User: How can a helical minibinder grip a site where nonpolar side chains lie among exposed backbone and acidic groups? The target is a PLAT domain-containing protein from Pseudomonadota.

Target: MNGKTSGLFRAIVHFIDSQGSPLGGKGWTARVRDQDCVLDDLLGEESVDADGTATFLISVADIKSLDSPDERRPDLYFTLYRDGREVFRSKVLEDVDFEALDAVSGEPSSITREFGPYCVEAA

Starting binder: QHAYYFSGASEEEYLRLRARLQQARRRFMRDLREFRANAGQWSRSEQRRHQRRLLRSFREYLALWREYRRRFLPQ

Predicted starting complex, target first:
């Protein structure tokens, strides 16, 4: 059954500096990517708020449509930018649950995952 | 340096909140250091358990950070 098989993956990501202070505000953006053997896919880009938190809302259908034949599950990672310059890249996250299915109907439902906090050290 | 402003009864509230914030930060940073040092040695279920603890201490710290920023720092 489909036509109502839409679900959202909500990824909440936190960043801190080496002293443990939240790292965000004006000029800070984060991206979530799906690693591929050829070209990584950009799944989302969001500002990092003053509390060091970025929240991504990604359609499960978009995640599935971007997978390559060689990739059975998406391998996700986050990148952080200060004024457009990449200053941090997380390790690739394996086995990330990005969808939930109703045990009775089998329809997708929304799921939330929280990541980090990532410690961003100056280069 | 951030601006700091005292008005009347707020000094005691400031010091109490600051102390709670510092304590929460210390607990969180301890959990973070443990996670970073040991995660590669843990089983998958141990990693999930420690990640949940780390996030719990971080949320407690972040809640106090937000309250502190809202009440005592420029917006």
């Amino acid at each position: 059954m489909n036509g109502k098989t839409s679900g959202l993956f909500r990824a909440i990501v936190h960043f801190i500096d080496s002293q443990g202070s939240p790292l965000g505000g004006k000029g800070w953006t984060a991206r979530v990517r799906d690693q591929d053997c050829v070209l990584d896919d950009l799944l989302g880009e969001e500002s990092v708020d003053a509390d060091g938190t970025a929240t991504f809302l990604i359609s499960v259908a978009d995640i599935k449509s971007l997978d390559s034949p060689d990739e059975r599950r998406p391998d996700l990672y986050f990148t952080l930018y200060r004024d457009g310059r990449e200053v941090f890249r997380s390790k690739v996250l394996e086995d990330v649950d990005f969808e939930a299915l109703d045990a009775v109907s089998g329809e997708p439902s929304s799921i939330t995952r929280e990541f980090g906090p990532y410690c961003v050290e100056a280069a | 340096q951030h601006a700091y402003y005292f008005s009347g009864a707020s000094e005691e509230e400031y010091l109490r909140l600051r102390a709670r914030l510092q304590q929460a930060r210390r607990r969180f940073m301890r959990d973070l250091r443990e996670f970073r040092a040991n995660a590669g040695q843990w089983s998958r279920s141990e990693q999930r358990r420690h990640q949940r603890r780390l996030l719990r201490s971080f949320r407690e710290y972040l809640a106090l950070w937000r309250e502190y920023r809202r009440r005592f720092l420029p917006q």

Model: It must cover nonpolar surface while giving partners to any polar groups it shields from water. All structures and outcomes here are computed, not measured. Each trial mutates the parent, meaning the best design so far.

User: Binder Gln51 hydrogen-bonds to the target's Gly116 backbone, and binder Arg59 forms a salt bridge with target Glu114. Is p.Gln51Lys with p.Arg59Lys worth pursuing?

Model: No, predicted binding is far worse. Lys59 keeps the bridge, but Lys51 only grazes Gly116. The lost hydrogen bond may matter, though neither mutation is isolated.

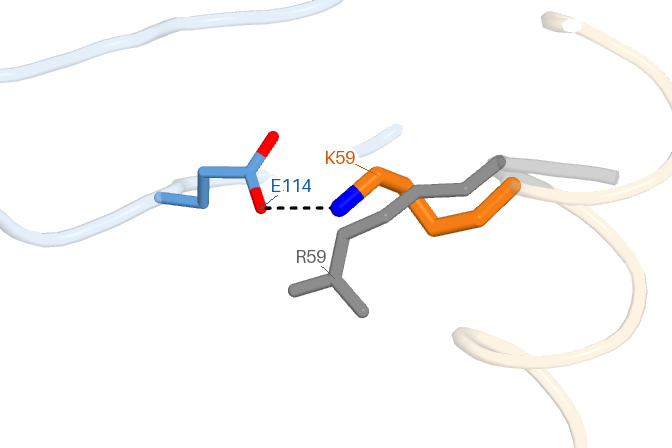
p.Arg59Lys beside target Glu114, with the old side chain gray, the new one orange and target residues blue. Only one of the repeated predictions is pictured each time, with dashes for its possible hydrogen bonds; the text goes by what most predictions agree on, which may be fewer bonds.

User: Binder Phe28 rests on target Ile16 and Pro117. Is binding diminished by p.Phe28Ala?

Model: Yes, greatly, in the prediction. Alanine makes no lasting contact, and binder Met29 loses its packing against target Gln19. The ring probably anchors this nonpolar patch.

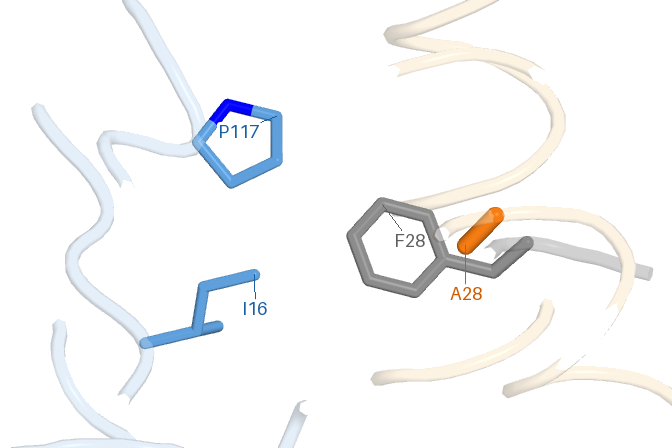
p.Phe28Ala beside target Ile16 and Pro117.

User: Binder Met29 lies against target Gln19 and Gly20, while binder Leu32 brushes target Ile16. Tell me if p.Met29Asn with p.Leu32Asp compromises binding.

Model: Yes, predicted binding is severely compromised. Both positions disengage, although binder Arg25 gains a hydrogen bond to target Ser21. Lost packing and a charge near nonpolar surface could both contribute.

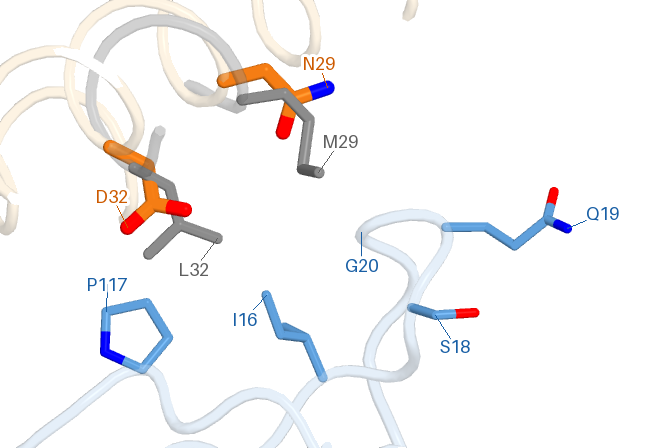
p.Met29Asn and p.Leu32Asp beside target Ile16, Gln19 and Gly20.

User: Binder Arg25 grazes target Gln19 and Ser21. Is p.Arg25Gln worth pursuing?

Model: Not for binding, which is predicted to stay about the same. Glutamine hydrogen-bonds to the Gln19 backbone, perhaps replacing what arginine offers. The parent stays.

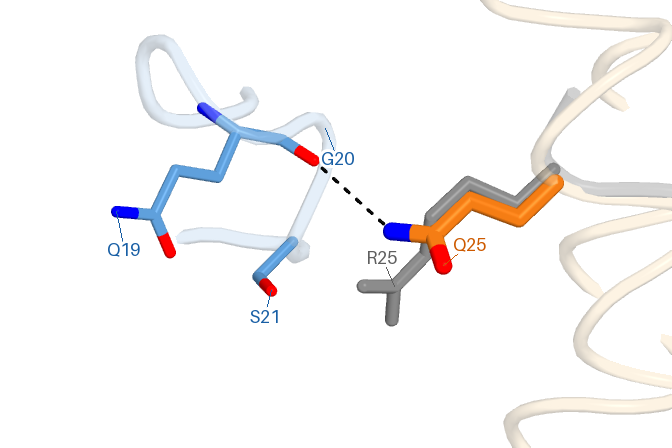
p.Arg25Gln beside target Gln19, Gly20 and Ser21.

User: Binder Leu55 sits against target Glu114. Is binding diminished by p.Leu55Arg?

Model: Yes, predicted binding falls sharply. The complex is too uncertain to read contacts from. Despite the nearby acid, this position may need leucine's compact, nonpolar shape.

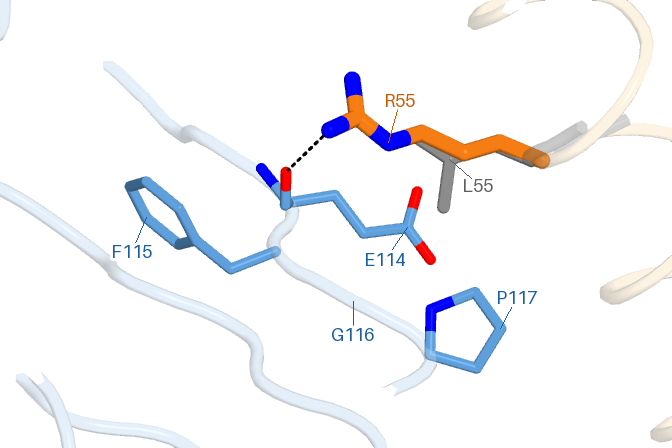
p.Leu55Arg beside target Glu114 through Pro117.

User: Tell me if p.Arg25Val, replacing that light contact with target Gln19 and Ser21, compromises binding.

Model: Yes, modelled binding suffers heavily. Valine only skims Gln19, and binder Met29 loses its packing against target Gly20. Since glutamine is tolerated, valine's branching or weaker helix preference is a likelier cause than lost charge.

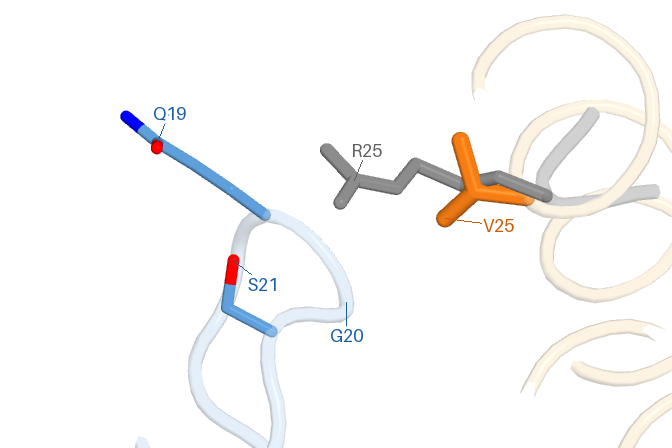
p.Arg25Val beside target Gln19, Gly20 and Ser21.

User: Binder Leu32 scarcely reaches target Ile16. Is p.Leu32Phe worth pursuing?

Model: Yes, it is predicted to bind better. The ring covers target Ile16, Pro117 and Cys119, apparently filling nonpolar space that leucine leaves open. This variant becomes the parent.

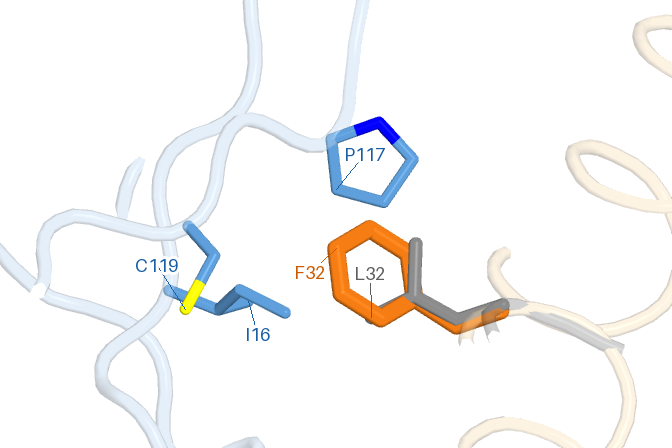
p.Leu32Phe beside target Ile16, Pro117 and Cys119.

User: Binder Met29 still meets target Gln19 and Gly20. Is binding diminished by p.Met29Asn alone?

Model: Yes, predicted binding is diminished. Asparagine only brushes both. Binder Arg25 gains a hydrogen bond to target Ser21, while binder Trp65 loses one to target Asp51. Methionine's longer, flexible chain probably fits the loop better.

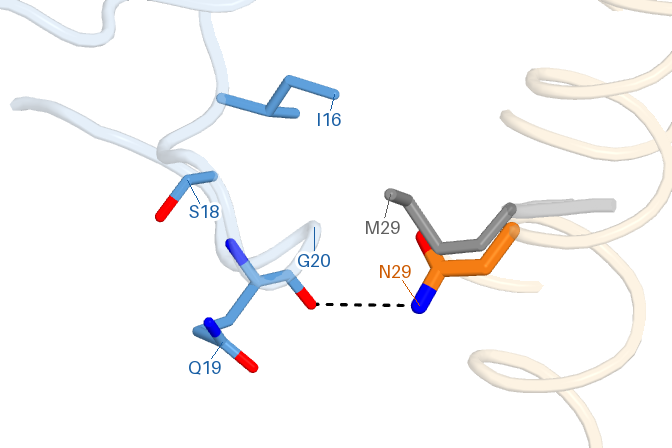
p.Met29Asn beside target Gln19 and Gly20.

User: Binder Phe58 covers target His14, Ile16 and Pro117; binder Leu62 skims target His14, Pro22, Asp51 and Thr53. Tell me if p.Phe58Tyr with p.Leu62Tyr compromises binding.

Model: Yes, severely, as modelled. Yet Tyr58 keeps its partners, and Tyr62 presses against Pro22 and Asp51, hydrogen-bonding to Thr53 and the Asp51 backbone. Binder Arg25 also bonds to the target's Gln19 backbone, while binder Arg44 loses a salt bridge to target Asp95 and binder Trp65 its hydrogen bond. These contacts don't readily explain the drop; burying a hydroxyl might be costly.

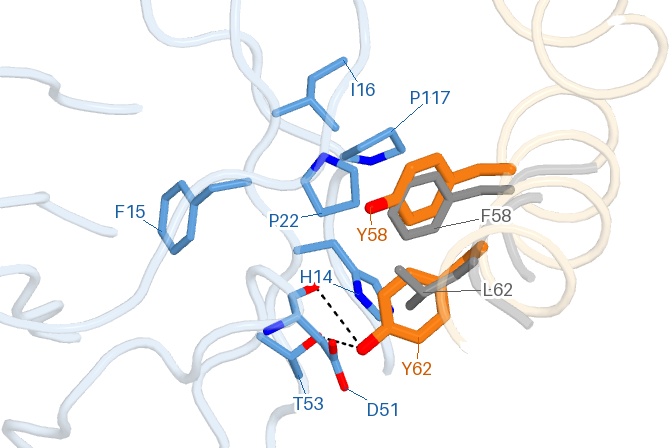
p.Phe58Tyr and p.Leu62Tyr beside target His14, Ile16, Pro22, Asp51, Thr53 and Pro117.

User: Binder Arg69 rests on target Ala50 and pairs with target Asp51. Is p.Arg69Phe worth pursuing?

Model: No, it is predicted to bind far worse. The ring keeps Ala50, and binder Leu62 settles against Asp51, but the salt bridge and binder Trp65's hydrogen bond disappear. Packing apparently cannot replace charge pairing here.

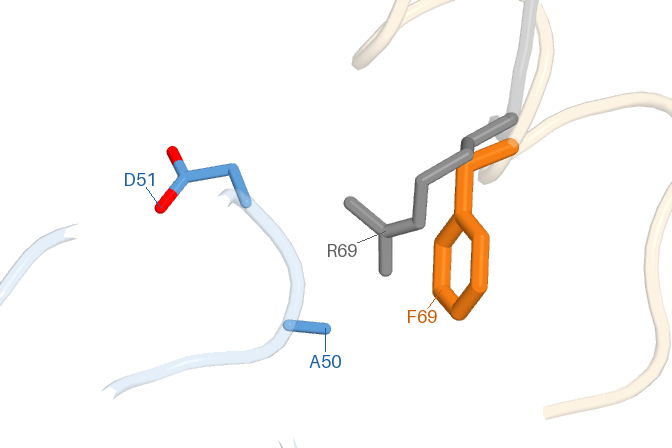
p.Arg69Phe beside target Ala50 and Asp51.

User: Binder Pro74 sits in a loop without lasting target contact. Is binding diminished by p.Pro74Gly?

Model: Yes, computed binding is weaker. Glycine doesn't engage the target either, so contacts offer no explanation. Added flexibility is one possibility.

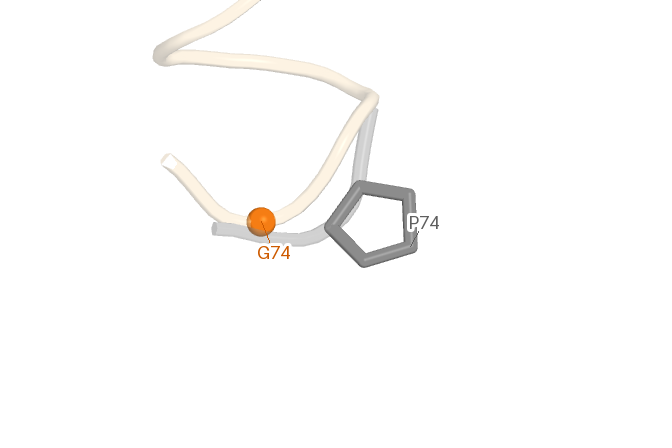
p.Pro74Gly, with no target residue close enough to draw.

User: Binder Ala39 has no stable target partner, and binder Gln51 bonds to the target's Gly116 backbone. Tell me if p.Ala39Glu with p.Gln51Tyr compromises binding.

Model: It doesn't; it strengthens predicted binding. Tyr51 keeps the backbone bond and Glu39 just reaches target Lys91, though binder Arg44 loses its bridge to target Asp95. A more rigid hydrogen-bonding side chain or weak charge attraction could help, but their contributions aren't separated. Both mutations join Phe32 in the parent.

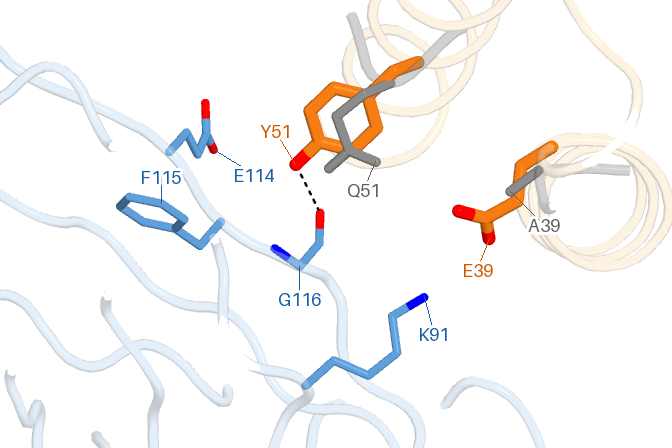
p.Gln51Tyr and p.Ala39Glu beside target Lys91 and Gly116.

User: Binder Gly40, in the first helix, has no lasting target contact. Is p.Gly40Asp worth pursuing?

Model: Not for binding; the prediction is essentially unchanged. Aspartate stays off the interface, and binder Tyr51 gains a hydrogen bond to the target's Glu114 backbone without evident benefit. The parent stays.

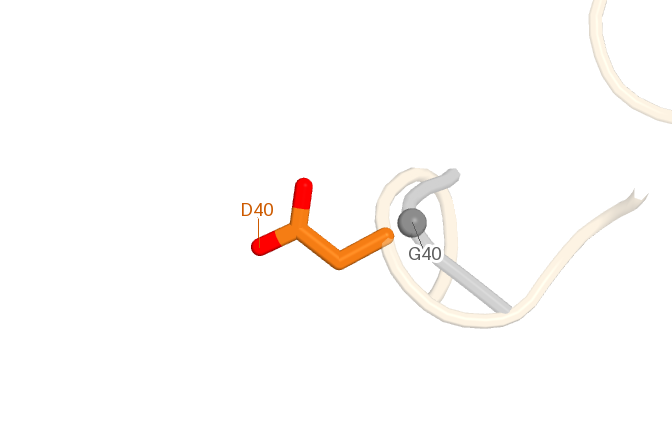
p.Gly40Asp, with no target residue close enough to draw.

User: Binder Glu11 and Arg33 also lack stable target partners. Is binding diminished by p.Glu11Met with p.Arg33Asn?

Model: No, predicted binding is about the same. Neither replacement engages the target, which probably explains the tolerance. Neither is kept.

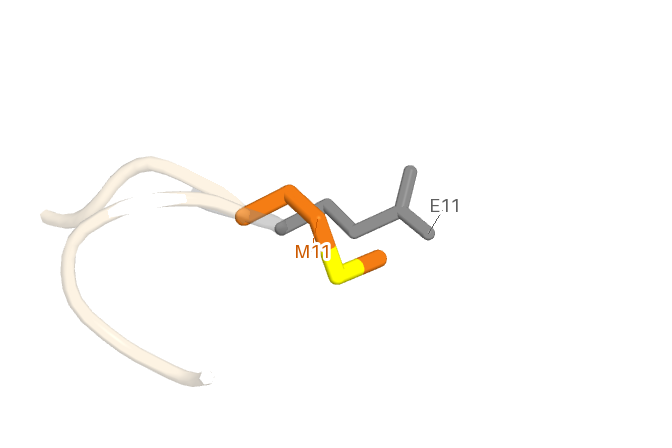
p.Glu11Met, with no target residue close enough to draw.

User: Binder Trp65 lies against target Pro22 and Asp51, hydrogen-bonding to the latter. Tell me if p.Trp65Tyr, with p.Gly40Asp off the interface, compromises binding.

Model: No, modelled binding is intact, though no better. Tyr65 retains only Pro22, and Asp40 remains unengaged. Binder Tyr51 adds the bond to target Glu114, while binder Arg69 loses its packing against target Ala50. A ring over Pro22 may suffice. The parent stays.

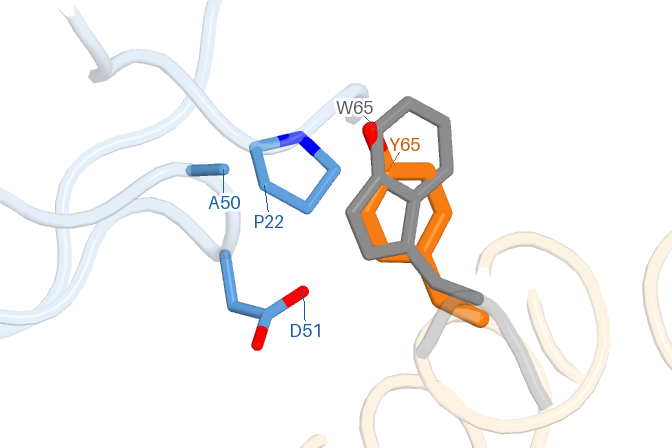
p.Trp65Tyr beside target Pro22, Ala50 and Asp51.

User: Binder Tyr51 bonds to the target's Gly116 backbone; binder Arg66 lies against target Asp51 in a salt bridge. Is p.Tyr51Ala with p.Arg66Trp worth pursuing?

Model: No, expected binding is far worse. The binder cannot be placed reliably, so its new contacts are unknown. Each mutation removes a group making a polar interaction, and either or both could be responsible.

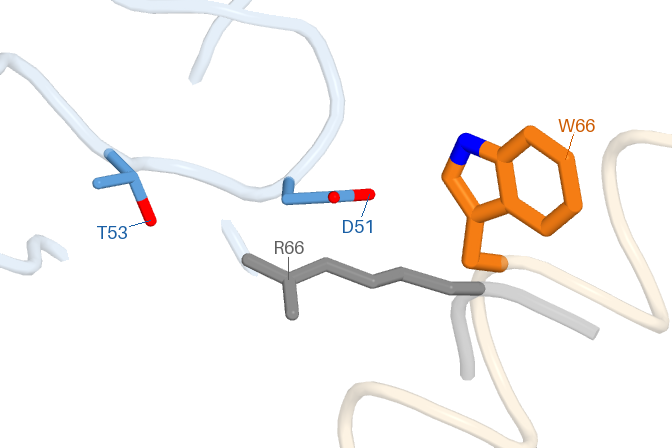
p.Arg66Trp beside target Asp51 and Thr53.

User: Binder Tyr5 is an unengaged loop residue, while binder Trp65 meets target Pro22 and Asp51. Is binding diminished by p.Tyr5Phe with p.Trp65Tyr?

Model: No, predicted binding holds about level. Phe5 finds no partner, and Tyr65 rests on both target residues without the hydrogen bond, suggesting that bond is dispensable. Neither mutation is kept.

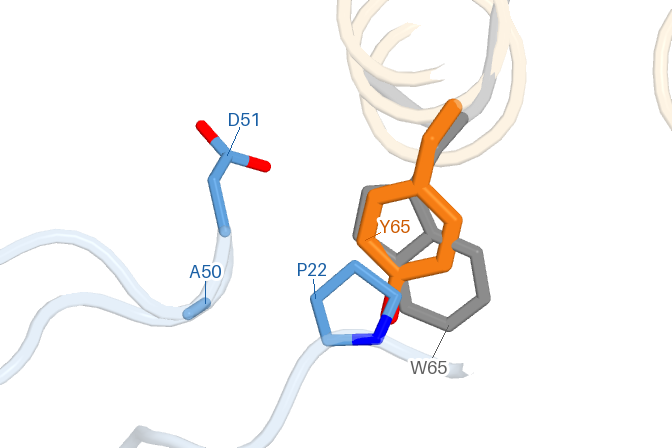
p.Trp65Tyr beside target Pro22, Ala50 and Asp51.

User: Tell me if p.Trp65Tyr alone, at that same contact with target Pro22 and Asp51, compromises binding.

Model: No, computed binding is intact and similar to the parent's. Tyrosine keeps only Pro22, and binder Arg25 gains a hydrogen bond to target Ser21. Either ring seems adequate, and the parent stays.

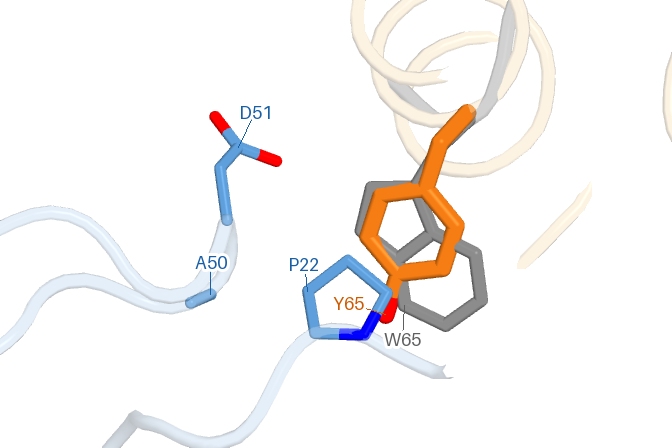
p.Trp65Tyr beside target Pro22, Ala50 and Asp51.

User: Which design is best overall?

Model: The one carrying p.Leu32Phe, p.Ala39Glu and p.Gln51Tyr. It is predicted to bind better than the start, with a confidently modelled interface.

Final binder: QHAYYFSGASEEEYLRLRARLQQARRRFMRDFREFRANEGQWSRSEQRRHYRRLLRSFREYLALWREYRRRFLPQ

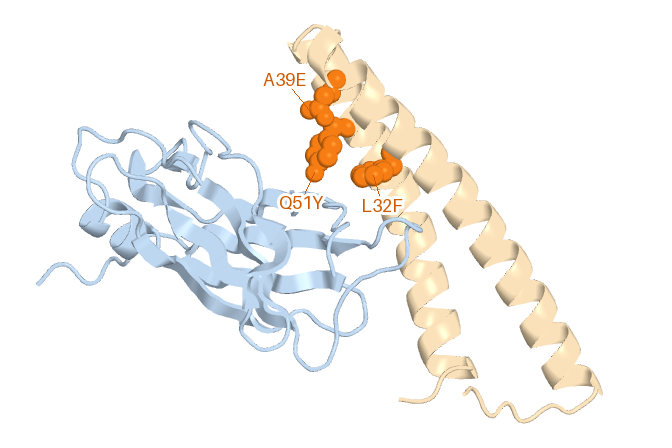
The final complex, with the target pale blue, the binder pale orange and side chains that differ from the start as orange spheres.

User: What does this target want from a binder?

Model: The predictions favor phenylalanines at binder positions 28, 32 and 58 over target Ile16 and Pro117. Alongside, binder Met29 and Tyr61 meet target Gly20, the tyrosine bonding to its backbone, and tryptophan or tyrosine at binder position 65 covers target Pro22.

Around that core, they favor a side chain at binder position 51 that hydrogen-bonds to the target's Gly116 backbone, and positive partners for the target's acids: binder Arg66 and Arg69 for Asp51, Arg59 for Glu114, and Arg36, untested by mutation, for Glu121.

In the binder, they disfavor shrinking Phe28, a short polar residue at 29, valine at 25, arginine at 55, trading Arg69's charge for a ring, and glycine at 74.